# Substitutions in a minibinder against a PTS EIIA type-2 domain-containing protein

The target is a bacterial PTS EIIA type-2 domain-containing protein.

Target sequence: MKFREIFKSLKVVLDIEASSKDDAIRKLVDYLPVEKTKKELLYNAIMKRESLGSTGIGDGIAVPHARSLIPKDMCIVIGRLKNPIDFNSLDGKPVKLLFLIVAPPHDTKNRYLITLGKIAELSREISRDKRIFEVETEEEFVNELEKLLDKKS

Starting binder sequence: MMTYDEVLELFVKFANEYERTGSIKSLAKLIKRAKKEGSKDTVKELILLFHLEYAPNKKVYNKFVKDFN

Folding the sequences together gives this model.
């Protein structure tokens, strides 16, 4: 699956100020391309999943996510925090980069699970090359992310 | 040797079976195959993917990491 297929609905937000896991997730939910009145429902769905076990997968990365009938298709908001926050991550390290994902509960190509797998692979590449934490614009961020995901044509 | 795309397709098959049956046998088999092929990064990524989708507690996650390192 290529960058365009994974990030068909993508919003990138850099240098977000957040004081906690709850605050970070709520701020990222506000960027989802859904009706304002439904954002609280999505926030609650994501926090319910998070309560079962942290989505902080290590090396400063978390993947707060949920399945919901609200989005028409998978939506991704990537947030880079100004300062890392505690996320109860698997490696005990604070989180600076969040991939917030909402997707419909049914997907004929299992695009959602494949996307989670690609983000897990991506997190390994990011941990080896810290450039994505250092870029200054959303355009540079997206370009760097595309390079990491699209190895060749 | 499996490509990562092939690994993800097999994980999807596991996920569908797991949701119906609760069995982790096909995931365990997939991880063992990846380990035998020397794909240490793939093993780690499969364990992370299982945690992300099904949120096993940290104790279960740590046991998988230990058993398959």

Every structure and outcome here reflects a computed view of the interface, and none is a laboratory measurement.

## L52M and K58L

Following the binder substitutions L52M and K58L, predicted binding to the target is reduced. In helix 3, L52 rests against target T55, I57, V63 and H65. Methionine keeps the backbone hydrogen bonds to target R49 and H65, but trades packing on T55 and H65 for L116, so its flexible, unbranched chain may fit less well. K58L, in helix 4, removes only glancing contacts, though it may share in the loss. The starting design remains the parent sequence.

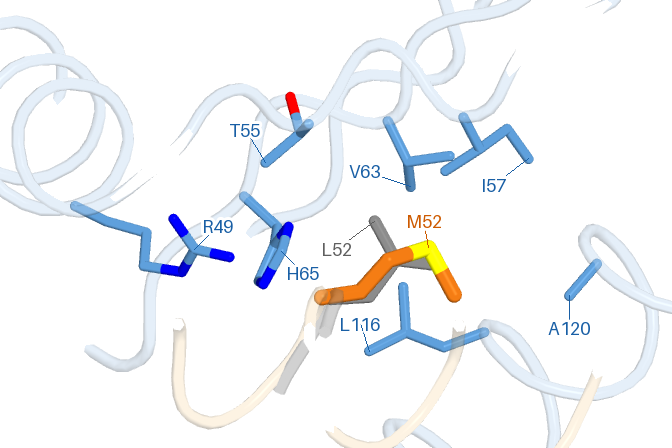
L52M near target T55, I57, V63 and H65, with the old side chain in gray, the new one in orange and target residues in blue. The close-ups each come from a single predicted structure, whose polar contacts are dashed; the text follows the consensus of the predictions, so the two can differ.

## Y4F

The modelled interaction between the target and the Y4F variant is essentially unaffected. Phenylalanine preserves the packing of this helix 1 position against target G117 and E121, but lacks the hydroxyl that hydrogen-bonds to the G117 backbone. That bond appears dispensable, and the parent sequence is unchanged.

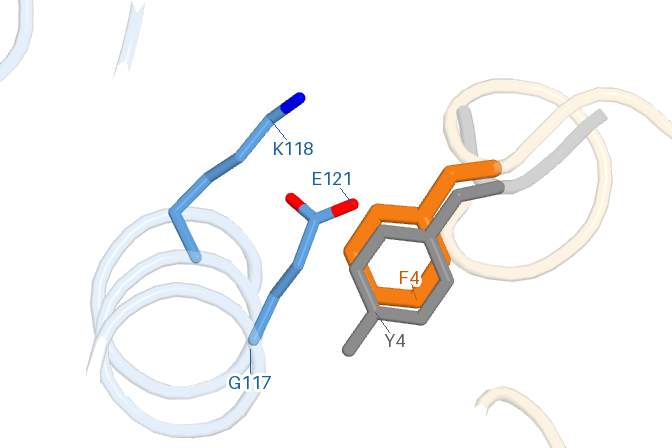
Y4F beside target G117, K118 and E121.

## E45Y

Variant E45Y shows no appreciable change in predicted affinity. In helix 3, E45 lies against target A120 and E121 and forms a salt bridge with R124. Tyrosine gives up the bridge but reaches target G117, hydrogen-bonding to its backbone, while several nearby contacts shift. The gains and losses may cancel, and the substitution is not kept.

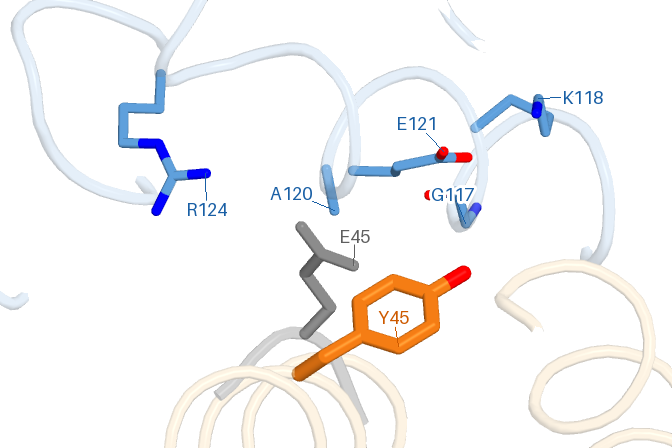
E45Y among target G117, A120, E121 and R124.

## L8Y

With L8Y, computed binding is reduced. From helix 1, L8 fits against target I114, G117 and K118, whereas tyrosine meets L113 and I114. Binder Y4 also loses its hold on target G117 and E121. Glycine lets a partner helix approach closely, and the larger ring probably disturbs that approach. The parent sequence keeps L8.

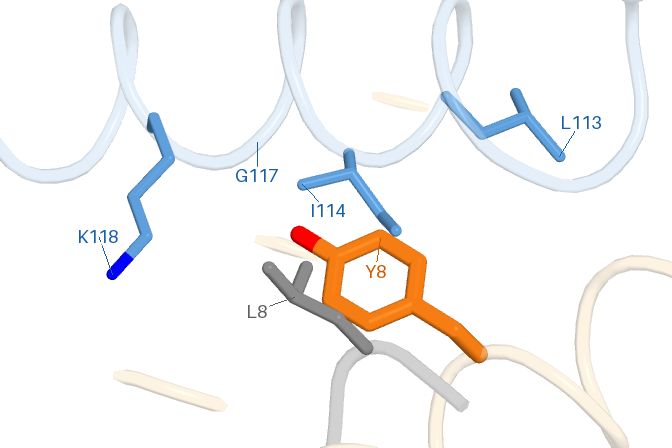
L8Y facing target L113, I114, G117 and K118.

## D41Q and H51L

The predicted interaction between the target and the D41Q/H51L variant suffers. Both positions lie in helix 3. Neutral Q41 loses the salt bridge and packing with target R124, and binder E45 loses its bridge to the same arginine. L51 still touches target L90, but cannot reproduce the histidine's hydrogen bond to the target S54 backbone. Either loss of polar chemistry could be responsible, and neither substitution is retained.

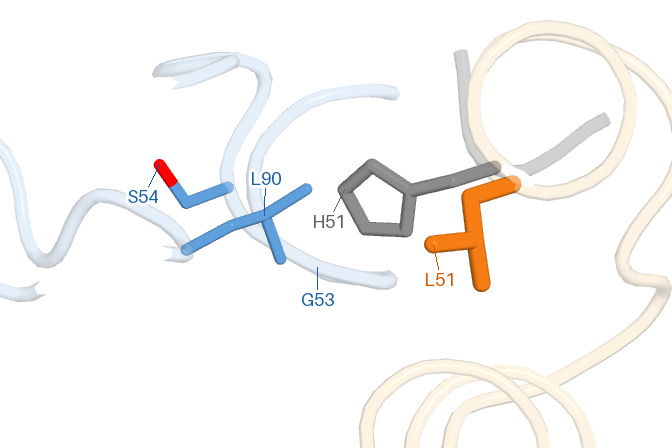
H51L near target G53, S54 and L90.

## K44I

Variant K44I shows a gain in predicted affinity. In helix 3, K44 makes no lasting contact with the target, while isoleucine leans against target R124. The gain plausibly comes from packing against the arginine, from removing a positive charge near it, or both. It occurs even though binder E45 loses its salt bridge to R124. K44I enters the parent sequence.

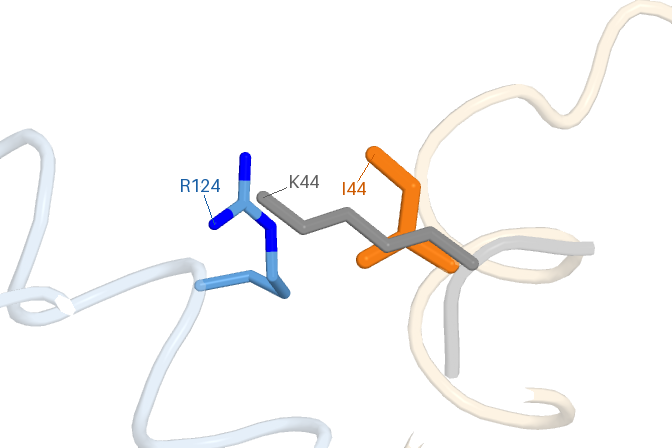
K44I beside target R124.

## H51T

Following H51T, modelled binding is reduced. Threonine stays against target L90 but loses the packing on G53 and the hydrogen bond to the S54 backbone. The salt bridge from binder E53 to target R67 also disappears. Polarity alone seems insufficient here, presumably because threonine lacks histidine's reach. H51 stays.

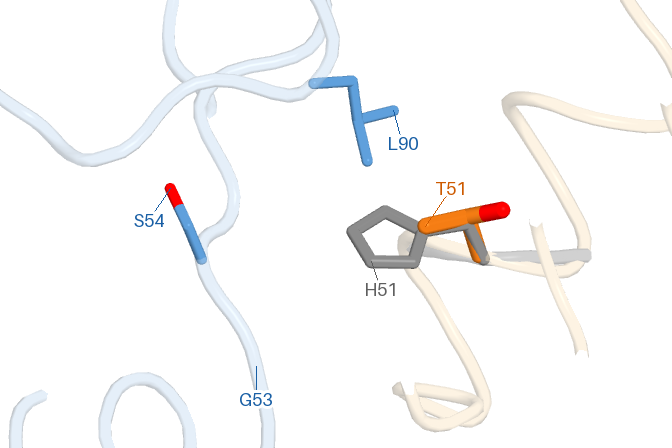
H51T near target G53, S54 and L90.

## Y4S

The computed interaction with the Y4S variant is about the same. Serine gives up the ring's packing and the hydrogen bond to the target G117 backbone, and instead hydrogen-bonds to target K118 and E121. These polar contacts may compensate, so an aromatic ring seems optional. The parent sequence retains Y4.

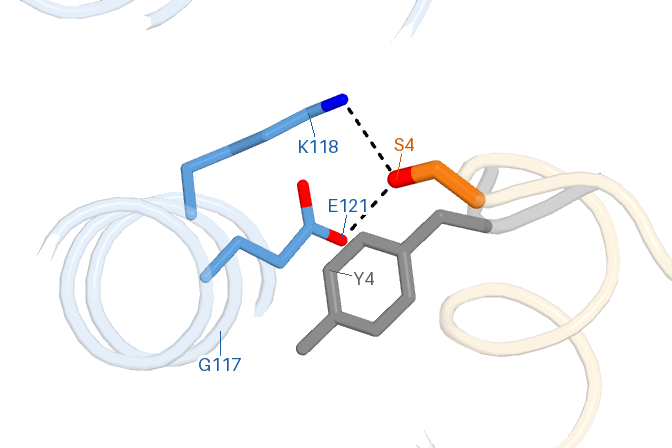
Y4S beside target G117, K118 and E121.

## L8I

Variant L8I shows a large loss in predicted affinity. Isoleucine touches target I114 but no longer G117 or K118. Binder Y4 also parts from target G117, and binder D5 loses its salt bridge with target K118. Isoleucine matches leucine in size but branches closer to the backbone. Taken with L8Y, this suggests that leucine's particular shape seats helix 1 against the target. L8 is kept.

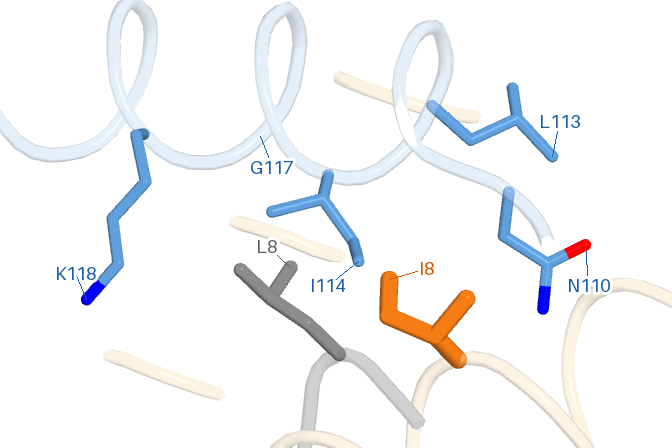
L8I facing target L113, I114, G117 and K118.

## A55S

Following A55S, predicted binding is enhanced. In the loop after helix 3, alanine touches target L52, while serine has no persistent partner, so its own contacts do not explain the gain. The effect may be indirect: binder L48 now meets target A120, binder E53 hydrogen-bonds to target Y112, and binder P56 rests on target R49, although binder H51 loses its backbone bond to R49. A55S joins K44I in the parent sequence.

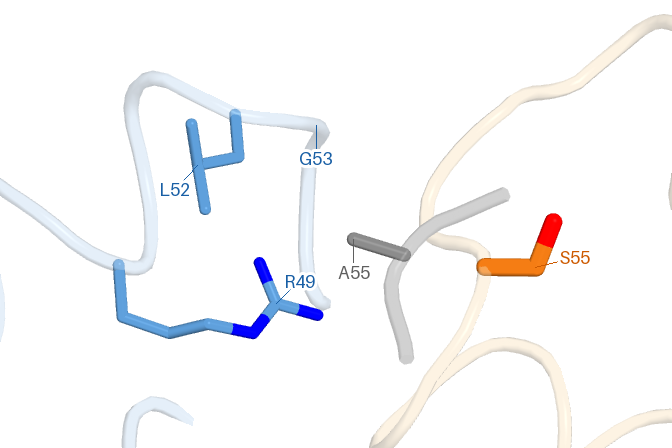
A55S near target R49, L52 and G53.

## E45P and E53Q

The modelled interaction between the target and the E45P/E53Q variant benefits. Within helix 3, proline keeps contact with target E121 and R124 but leaves A120. Q53 stays against target L113, losing the salt bridge to R67 and the contacts with Y112. Elsewhere, hydrogen bonds form from binder N16 to target N110 and from binder S55 to target R49.

Proline often strains a helix, and both positions shed contacts, so the cause is unclear. The new bonds may help, as may removing a negative charge near target E121. Both substitutions are carried forward, with their separate contributions unknown.

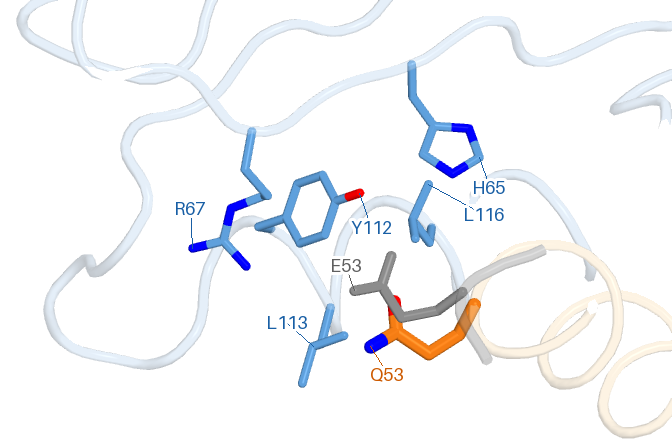
E53Q among target R67, Y112 and L113.

## E19D and P45E

Variant E19D/P45E shows a loss in computed affinity. Position 19, in helix 1, has no stable target contact with either side chain. Restoring E45 recovers packing on target A120 but returns a negative charge beside E121. Binder D41 also comes near the like-charged target E125, and binder N16 loses its bond to target N110. Repulsion is a plausible cause, although aspartate's poorer helix-forming tendency at position 19 could matter too. The parent sequence keeps E19 and P45.

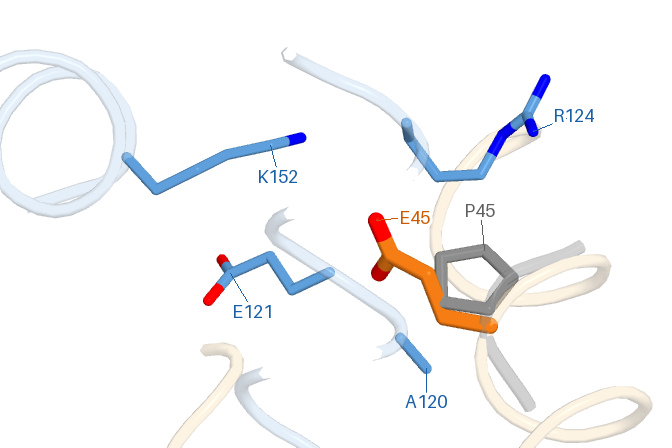
P45E near target A120, E121 and R124.

## P56A

Following P56A, predicted binding is essentially unaltered. Alanine lies against target R49 and L52, as proline does, so this loop position apparently does not depend on the rigid ring. The substitution is not adopted.

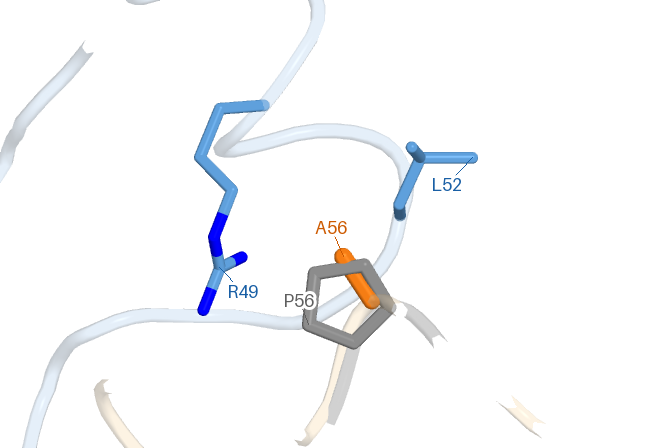
P56A beside target R49 and L52.

## I44L and L52H

The predicted interaction with the I44L/L52H variant suffers greatly. L44 loses the contact with target R124. H52 leaves the patch formed by target T55, I57, V63 and H65, loses its backbone bonds to R49 and H65, and hydrogen-bonds instead to the backbone of G53 and S54. Binder H51 and S55 lose hydrogen bonds as well. A polar ring probably suits this largely nonpolar patch poorly, but I44L may contribute. Neither is kept.

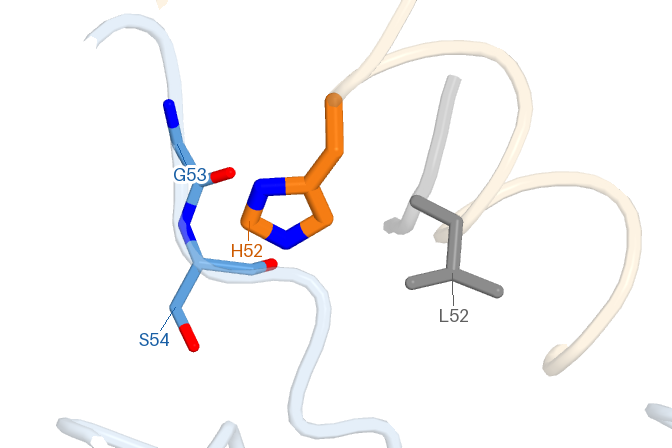
L52H near target G53 and S54, with the old binder laid onto the new pose.

## D5Q

Variant D5Q shows little change in modelled affinity. In helix 1, D5 forms a salt bridge with target K118 but sits near the negative E121. Glutamine hydrogen-bonds to K118 and carries no charge, so relief of repulsion may offset the lost attraction. D5 remains.

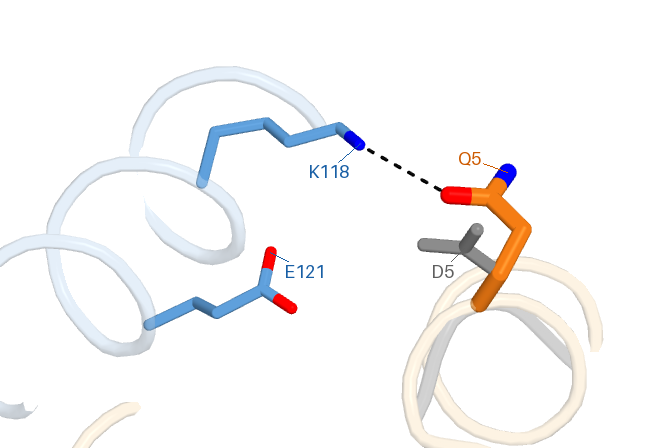
D5Q beside target K118 and E121.

## L49E

Following L49E, predicted binding is sharply reduced. In the parent sequence, this helix 3 leucine presses against target L116 and G117. The variant cannot be placed reliably on the target, so its contacts are unknown. The likely cause is the cost of burying a carboxylate against a nonpolar surface. L49 is retained.

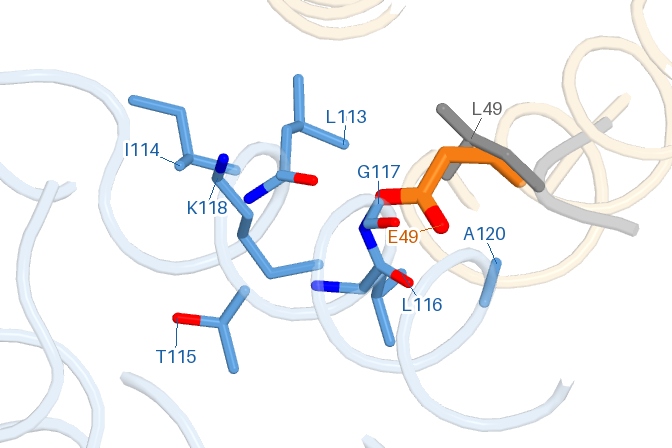
L49E near target L113, L116 and G117, with the variant laid onto the earlier design's pose.

## The design with K44I, E45P, E53Q and A55S

The best design overall carries K44I, E45P, E53Q and A55S. It is predicted to bind far better than the starting design, and its interface is modelled with confidence.

Final binder sequence: MMTYDEVLELFVKFANEYERTGSIKSLAKLIKRAKKEGSKDTVIPLILLFHLQYSPNKKVYNKFVKDFN

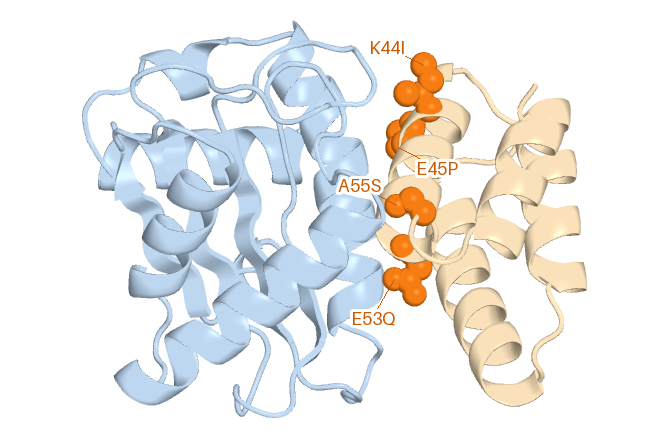
The whole final complex, with the target in pale blue, the binder in pale orange and the side chains that differ from the start as orange spheres.

## What this target wants from a binder

The predictions favor an interface built on leucines: binder L8 against target I114, G117 and K118, binder L49 against target L116 and G117, and binder L52 against target T55, I57, V63 and H65. The evidence for position 52 comes only from paired substitutions. Beside this core, they favor histidine at binder position 51, where it reaches the target S54 backbone.

Around target R124, isoleucine is preferred to lysine at binder position 44, and an acidic D41 probably helps. Serine at binder position 55 is also favored, as is P45 together with Q53. Binder positions 4, 5 and 56 tolerate the substitutions tried.

The predictions argue against a negative charge at binder position 49, a bulky ring or early branching at position 8, and side chains at position 51 that give up the bond to target S54. In the core, shape appears to matter along with hydrophobicity, since even exchanging leucine for isoleucine can bring a large predicted loss.